The starting design is an antibody Fv of 221 residues, directed at an AraC family transcriptional regulator from Planctomycetota. The target sequence may be just one domain of that protein.

Target: MNMTAGNFDQVLQALRQRKPFQMFTVELTGGHRFEVDHPGAIVIRDGVAVFLAPGGSPIWFDHLSVSQIEGAPANPSGEPI

Starting design: VH: QVQLQQSDAELVKPGASVKISCKASGYDVLYSSIHWVKQKPEQGLEWIGYIILYNGNTKYNEKFKGKATLTADKSSSTAYMQLNSLTSEDSAVYFCKMRLHRYWGQGTTLTVSS VL: DIVMTQSQKFMSTSLGNRVSVTCKASQNVGNLLAWFQQKPGQSPKTLIYSASNRYSGVPDRFTGSGSGTDFTLTINNVQSEDLAEYFCQQEYSDDYTFGGGTKLEIK

Predicted complex (target, then binder):
């Protein structure tokens, strides 16, 4: 069961725009995982994203290949100041 | 930039099968979906299905189940579409594309002629 | 399946004019709509993604608008190279349906 394009965009943009930013992990089909460690490391457009790994090895992926997105939620008291 | 290069035009007889290729180059696209689209002048564009190059996962438009079979060779970043039991209704231009990629493949013209 | 309707199959205009191509979805697709341009003898090219965002290299005279069920591609200051067929496609559901297309003729 794949995330929808809309849900994919919504989740990733929310994680990317958190203040303060907290890194999150994307797991792709087959278990390939990477950590998005700053907001500029990922570009998200209409169910498709590009991960810009350090060293210039971009990975294009779309919502159809995501098995899991892992990020610690903001602490339970809300977004940090 | 990603480039999508498709195989050459085909002229085939009714009842035959054909296999059309779409080779992606430029970026690592193994985790992207490659979509196939049929175009006939009178009928516009029809979505056929997609394949994920990494694992071969597919989704088909119900209309094309049994007609089209999508496969992939991830080592060469190449997607394939086989069309079976060809009739004149299968004569069309077939495109491959990636979502949100500005350019599509150049198209492969299939002519099914008695 | 989500049906995408482009009610005008043909449009004719003159250089410098403004034209609007419409696309209607049979159900809410949010902003998950793309516009494509296909010039005669060529493969399609994506102009607009997410209803309103131009790809790099697309002239700013092309503008996408709308959300939900009603979408518009507006071409300002029409140029001779805009002679093409324009298609919408919803990317909301996994049937990825296209509109029937609108052919733009330039006098």
């Amino acid at each position: 069961m794949n995330m929808t394009a809309g849900n994919f965009d919504q989740v990733l943009q929310a994680l990317r725009q958190r203040k303060p930013f907290q890194m999150f992990t994307v797991e792709l089909t087959g278990g390939h995982r990477f950590e998005v460690d700053h907001p500029g490391a990922i570009v998200i457009r209409d169910g498709v994203a590009v991960f810009l790994a350090p060293g210039g090895s971009p990975i294009w992926f779309d919502h159809l290949s995501v098995s899991q997105i892992e990020g610690a939620p903001a602490n339970p008291s809300g977004e940090p100041i | 930039q990603v480039q999508l290069q498709q195989s050459d035009a085909e002229l085939v007889k009714p009842g035959a099968s054909v296999k059309i290729s779409c080779k992606a180059s430029g970026y690592d696209v193994l985790y992207s979906s490659i979509h196939w689209v049929k175009q006939k002048p009178e009928q516009g564009l029809e979505w056929i299905g997609y394949i994920i190059l990494y694992n071969g996962n597919t989704k088909y438009n119900e209309k094309f189940k049994g007609k089209a079979t999508l496969t992939a060779d991830k080592s060469s970043s190449t997607a394939y579409m086989q069309l079976n039991s060809l009739t004149s209704e299968d004569s069309a231009v077939y495109f491959c594309k990636m979502r949100l990629h500005r350019y599509w493949g150049q198209g492969t013209t299939l002519t099914v002629s008695s | 399946d989500i049906v995408m309707t482009q009610s005008q199959k043909f449009m004719s205009t003159s250089l410098g004019n403004r034209v609007s191509v419409t696309c209607k979805a049979s159900q809410n697709v949010g902003n998950l709509l793309a516009w494509f341009q296909q010039k005669p003898g060529q493969s399609p090219k994506t102009l607009i993604y997410s209803a309103s965002n131009r790809y790099s290299g697309v002239p700013d005279r092309f503008t996408g608008s709308g959300s939900g069920t009603d979408f518009t591609l507006t071409i300002n200051n029409v140029q001779s190279e805009d002679l093409a067929e324009y298609f919408c496609q919803q990317e909301y559901s996994d049937d990825y349906t296209f509109g029937g297309g609108t052919k733009l003729e330039i006098k």

All structures and binding outcomes here are computed predictions, not assay measurements. Numbering is sequential along each chain and follows no antibody scheme.

VH supplies most of the interface. Its CDR-H1 lies along the target strand that includes W60 and D62, with VH Y31 nestled among target L28, T29, H32, F61 and S65. CDR-H2 covers target T29, G30 and L64, while CDR-H3 reaches target R45, D46, V48, W60 and H63. VL adds a smaller patch around target A5, R45 and D46. Each trial alters the working design, meaning the best one so far.

## Trial 1: VH Y31M

Against the starting design, VH Y31M is predicted to make a poorer binder. The tyrosine in CDR-H1 rests against target L28, T29, H32, F61 and S65, with backbone hydrogen bonds to target D62 and S65. The methionine variant cannot be placed reliably, so its contacts are unknown. A thin, flexible side chain may be a poor substitute for the broad phenol ring. The change is dropped.

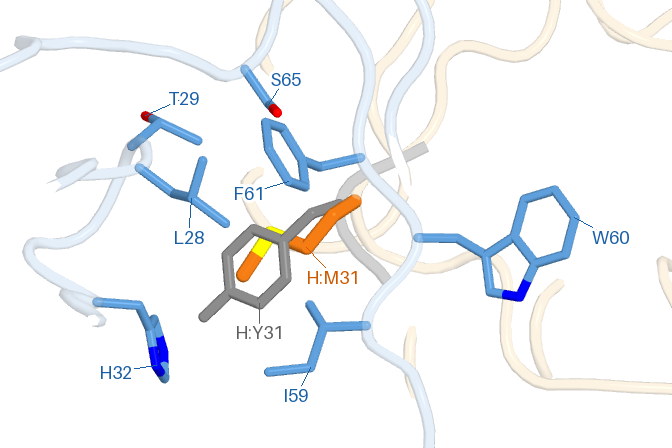
VH Y31M, with the old side chain in gray, the new one in orange and target residues, including L28, H32 and F61, in blue. Dashes in these pictures mark polar contacts in a single prediction; the text follows the consensus of the predictions, so the two can differ.

## Trial 2: VH L100F

VH L100F leaves the modelled hold on the target looser than in the working design. The leucine in CDR-H3 leans on target R45 and V48, and no dependable pose emerges with phenylalanine. Both side chains are hydrophobic, so the trouble may be the size and rigidity of the ring. Leucine stays.

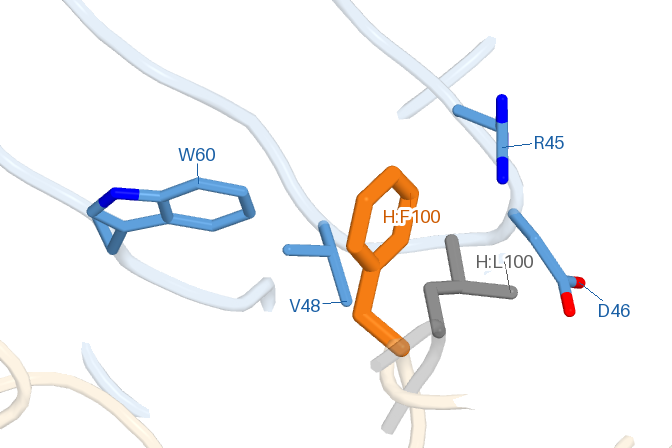
VH L100F beside target R45, D46, V48 and W60.

## Trial 3: VH S33T

VH S33T likely favors complex formation, and it enters the working design. The serine in CDR-H1 makes backbone and side-chain hydrogen bonds to target D62. Threonine keeps these and also touches target L64, which suggests that its extra methyl group adds hydrophobic contact without costing the hydroxyl its partner.

Shifts nearby may contribute too. VH Y31 gains packing against target I59, VH R99 does so against target D46, and VH L100 trades target R45 for W60. VH Y27 leaves target P58, and VH S32 loses its hydrogen bond to the target W60 backbone.

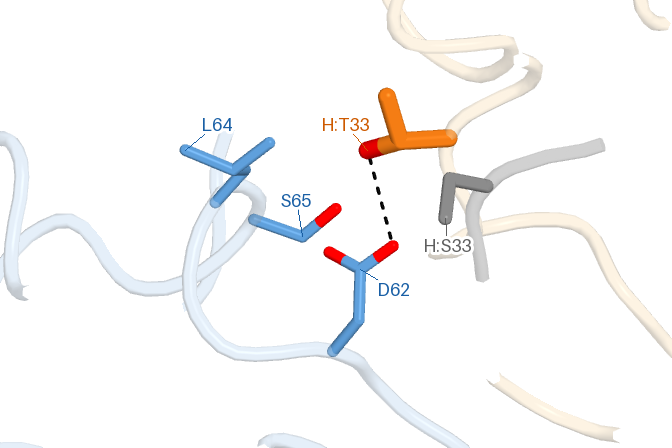
VH S33T with target D62, L64 and S65.

## Trial 4: VH R102G

Introduced into the working design, VH R102G produces a predicted gain in binding and is carried forward. Neither arginine nor glycine has a lasting contact with the target from this CDR-H3 position, so the contacts do not explain the result. Glycine may let the loop settle more comfortably, or removing the charge may help.

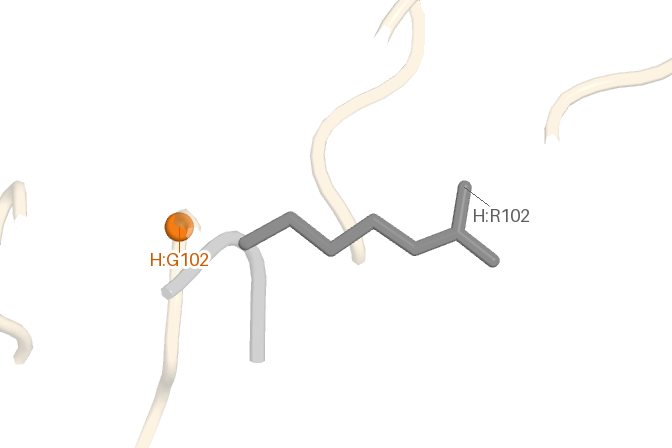
VH R102G, with no target residue near enough to draw.

## Trial 5: VH N55D

With VH N55D in place, computed binding stays about level. The asparagine in CDR-H2 hydrogen-bonds to target T29. Aspartate keeps that bond and also rests against the same residue. The side chains are similar in size and either can accept a hydrogen bond, which probably makes them near equivalents here. The working design keeps asparagine.

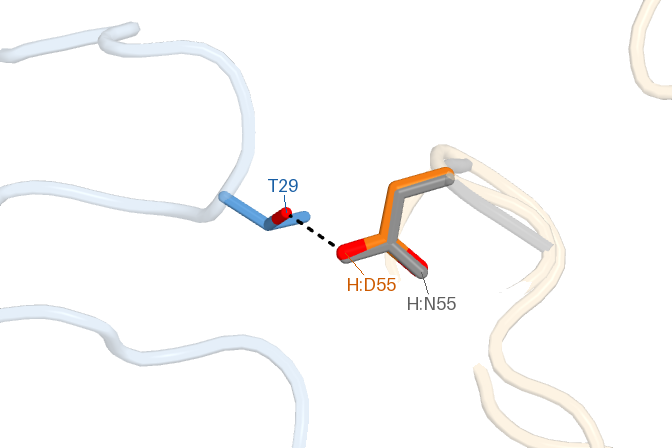
VH N55D next to target T29.

## Trial 6: VL E91Y

Compared with the working design, VL E91Y is predicted to give a much poorer binder. The glutamate in CDR-L3 lies close to target D46, an apparently unfavorable meeting of negative charges. Tyrosine removes that charge, yet the variant has no reliable placement on the target. The ring may be too bulky, or the glutamate may help organize the neighboring binder loops. The change is discarded.

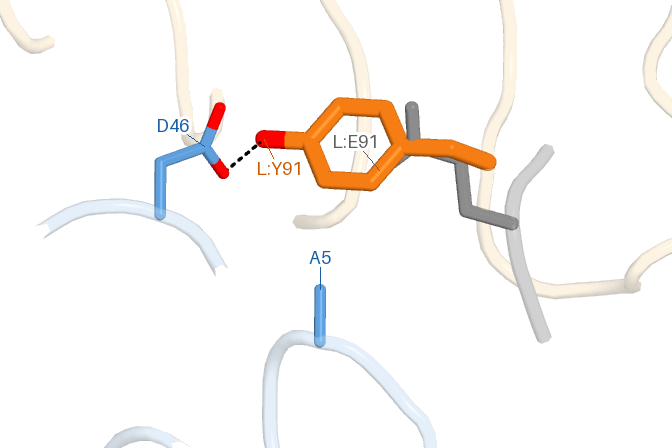
VL E91Y with target A5 and D46.

## Trial 7: VL N53D

VL N53D leaves the predicted grip on the target much as it was. This CDR-L2 position makes no persistent target contact as either asparagine or aspartate, so the added negative charge seems to have no partner within reach. The change is not adopted.

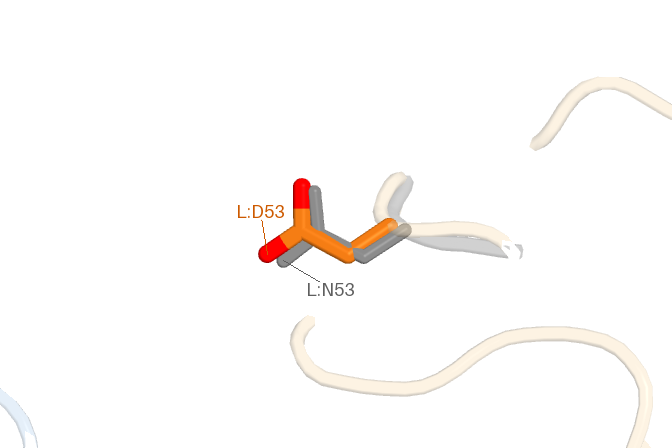
VL N53D, with no target residue close enough to show.

## Trial 8: VH D28V

VH D28V is expected to strongly disfavor complex formation. In the working design, this CDR-H1 aspartate only grazes target P58 and W60, and the valine variant yields no trustworthy pose. Such light contact does not account for so large a loss. One possibility is that aspartate supports the shape of CDR-H1 in a way that a branched, nonpolar residue cannot. Aspartate is retained.

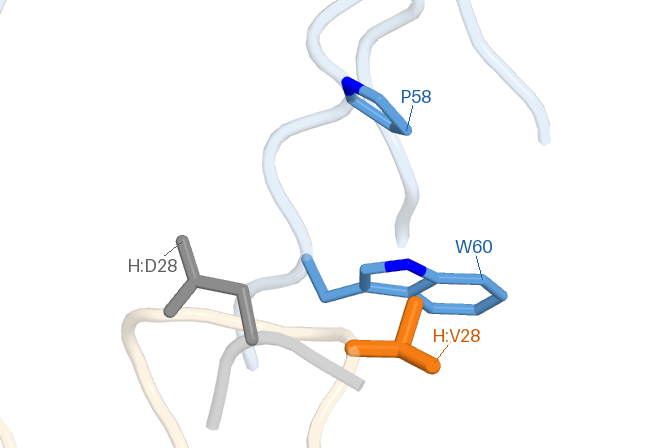
VH D28V laid onto the earlier design's pose, near target P58 and W60.

## Trial 9: VH Y31K

Put into the working design, VH Y31K produces a large loss in modelled binding. The tyrosine now lies against target L28, T29, H32, I59, F61 and S65, and still has its backbone hydrogen bonds to target D62 and S65. Where lysine would sit is uncertain. Burying a charge in this largely nonpolar patch would probably be costly, on top of losing the ring. The change is dropped.

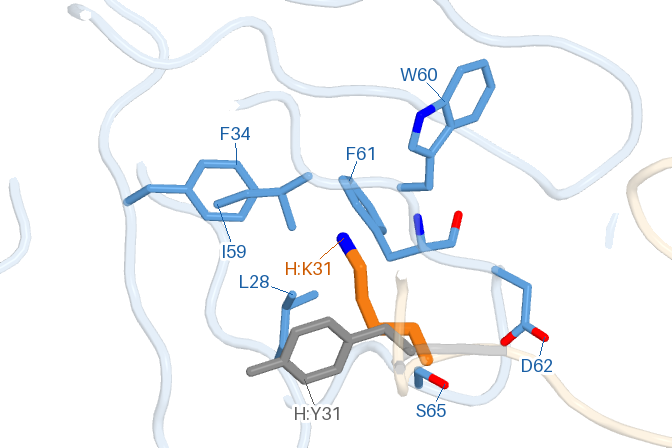
VH Y31K laid onto the earlier design's pose, among target residues including L28, F34, I59 and F61.

## Trial 10: VL Y96G

With VL Y96G in place, predicted binding falls sharply. The tyrosine in CDR-L3 just brushes target H63 and L64, and the glycine variant cannot be positioned with confidence. Direct contact explains little here. This part of CDR-L3 commonly sits against VH, so removing the ring may take support away from the binding loops. Tyrosine stays.

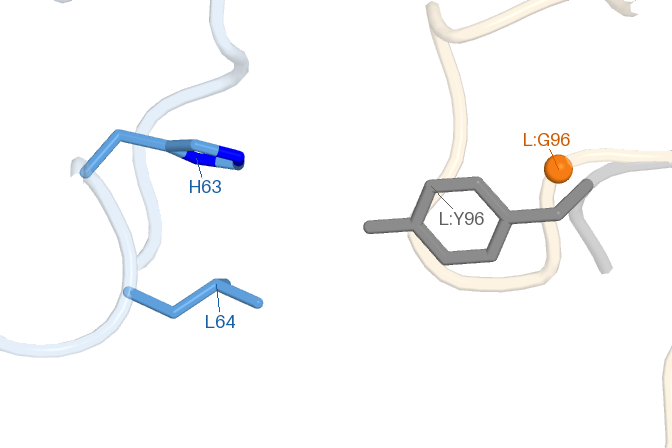
VL Y96G laid onto the earlier design's pose, with target H63 and L64.

## Trial 11: VL Y55P

Against the working design, VL Y55P is predicted to leave the Fv a weaker binder. The tyrosine in CDR-L2 lies against target D46 and hydrogen-bonds to it, whereas proline makes no lasting target contact. Elsewhere, VL L32 loses touch with target T4 and VH L100 picks up target V48. The lost interaction with target D46 is a plausible cause, though proline may also strain the loop. The change is not kept.

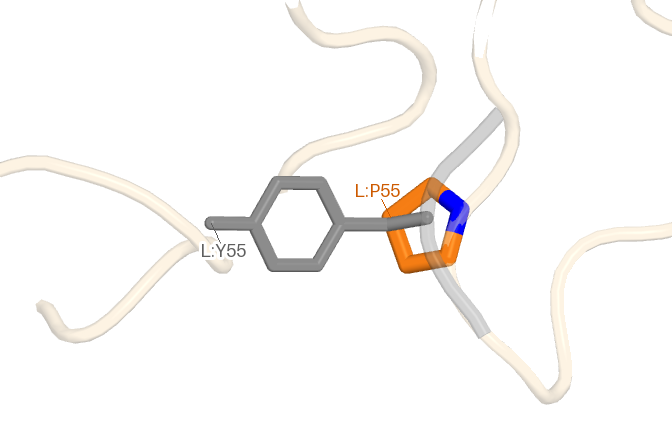
VL Y55P, with the old binder laid onto the new pose and no target residue near enough to draw.

## Trial 12: VH L100I

VH L100I tightens the computed hold on the target and joins the working design. Just before the change, this CDR-H3 leucine has steady contact only with target W60. Isoleucine keeps that contact and extends to target V48 and F61. The residues have the same composition but branch at different carbons, so the gain probably comes from a closer fit to the hydrophobic surface of these target strands.

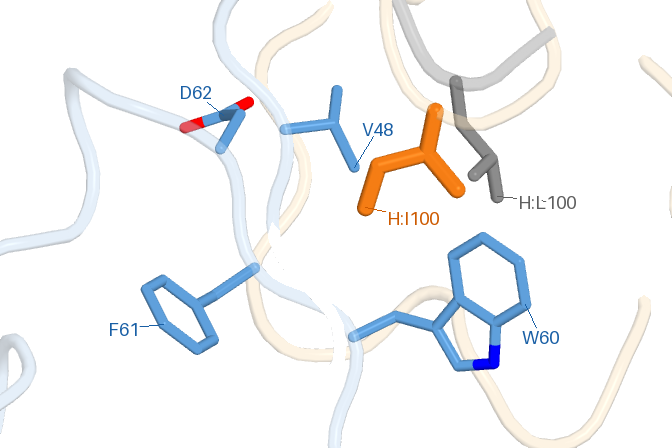
VH L100I with target V48, W60, F61 and D62.

## Trial 13: VH Y31F

VH Y31F likely disfavors complex formation. Phenylalanine preserves the tyrosine's contacts with target L28, T29, H32, I59 and F61, along with the backbone hydrogen bonds to target D62 and S65, but no longer packs against target S65. Since only the hydroxyl is removed, that group seems to matter, perhaps by helping to seat the ring. The working design keeps tyrosine.

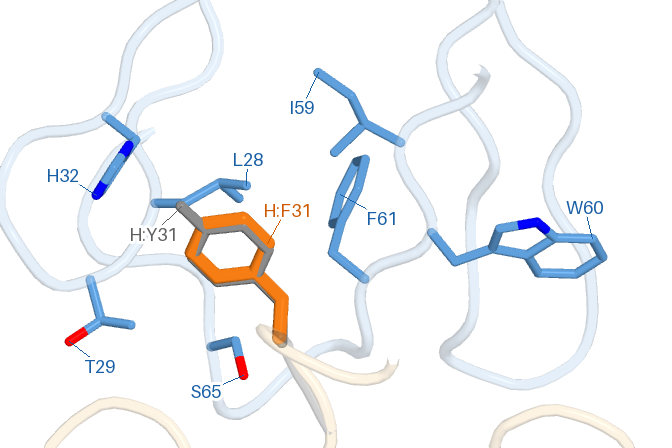
VH Y31F among target residues including L28, H32, I59, F61 and S65.

## Trial 14: VH Y31L

Introduced into the working design, VH Y31L produces a steep predicted loss in binding. The tyrosine bridges the target's L28 to H32 segment and its I59 to S65 segment, while the leucine variant has no dependable pose. Together with methionine, lysine and phenylalanine, this suggests that hydrophobicity alone is not enough and that the site prefers the full shape and reach of tyrosine. The change is discarded.

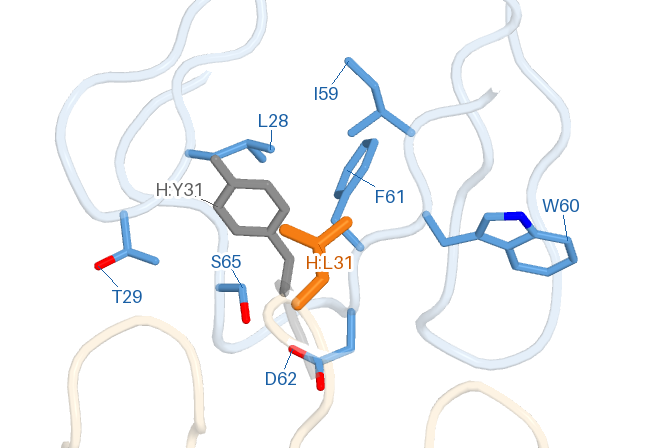
VH Y31L laid onto the earlier design's pose, near target residues including L28, T29, I59 and F61.

## Trial 15: VL S56D

With VL S56D in place, modelled binding holds roughly steady. The serine in CDR-L2 only skims target R45, and aspartate forms a salt bridge with it. A charge pair at the rim of an interface often gains about as much as it gives up in interactions with water, which may be the case here. Serine is retained.

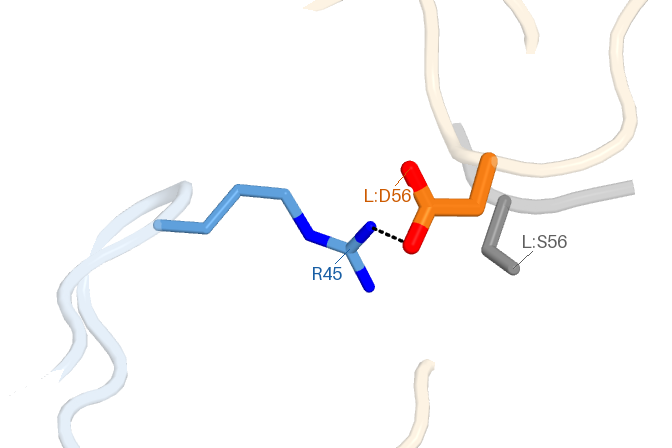
VL S56D beside target R45.

## Trial 16: VH R99Y

Relative to the working design, VH R99Y is predicted to make a far poorer binder. The arginine in CDR-H3 forms a salt bridge with target D46, hydrogen-bonds to that residue's backbone and to target H63, and lies along target G47 and V48.

Tyrosine keeps the backbone bond and the packing, and also presses against target D62 and H63, but the salt bridge and the hydrogen bond to target H63 are gone. VH I100 gains contact with target D62, and VL S50 replaces VL Y55 in packing against target D46. The extra packing apparently cannot make up for the lost polar interactions. Arginine stays.

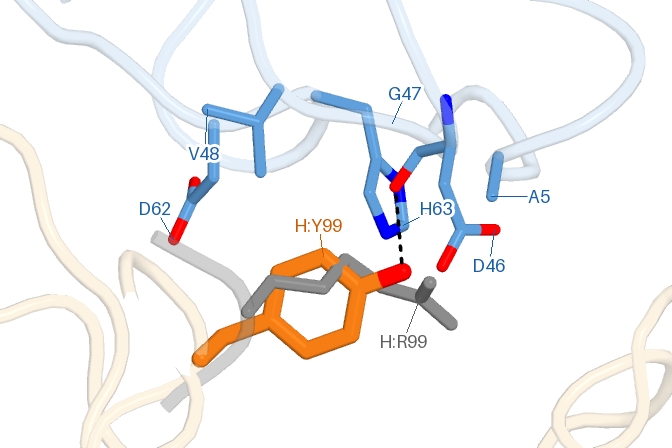
VH R99Y with target A5, D46, G47, V48, D62 and H63.

## The final design

The best design overall is VH S33T + VH R102G + VH L100I, with VL unchanged. It is predicted to bind far better than the starting design, and its interface is modelled with moderate confidence.

Final design: VH: QVQLQQSDAELVKPGASVKISCKASGYDVLYSTIHWVKQKPEQGLEWIGYIILYNGNTKYNEKFKGKATLTADKSSSTAYMQLNSLTSEDSAVYFCKMRIHGYWGQGTTLTVSS VL: DIVMTQSQKFMSTSLGNRVSVTCKASQNVGNLLAWFQQKPGQSPKTLIYSASNRYSGVPDRFTGSGSGTDFTLTINNVQSEDLAEYFCQQEYSDDYTFGGGTKLEIK

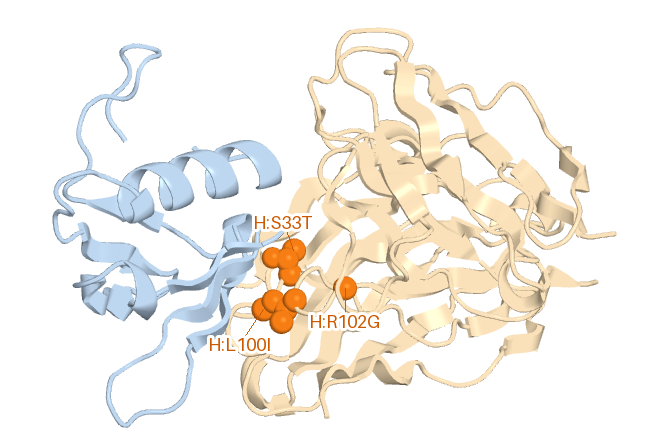
The whole final complex, with the target in pale blue, the binder in pale orange and the side chains that differ from the start as orange spheres.

## What this target wants from a binder

The predictions favor an interface carried by CDR-H1 and CDR-H3. At VH 31, tyrosine suits the patch around target L28, H32, I59 and F61 better than any replacement tried. At VH 99, arginine links target D46 and H63 through charge and hydrogen bonding. Beside these anchors, compact beta-branched residues do well: threonine at VH 33 bonds to target D62 while touching target L64, and isoleucine at VH 100 fits target V48, W60 and F61. Glycine is preferred to arginine at VH 102, though it has no steady contact with the target.

The predictions argue against phenylalanine at VH 100, tyrosine at VH 99 or VL 91, and proline in place of VL Y55, which meets target D46. They also favor keeping VH D28 and VL Y96, where light contact with the target belies a heavy cost for the replacements tried. Adding aspartate at VH 55, VL 53 or VL 56 brings no clear predicted benefit, even where it forms a salt bridge.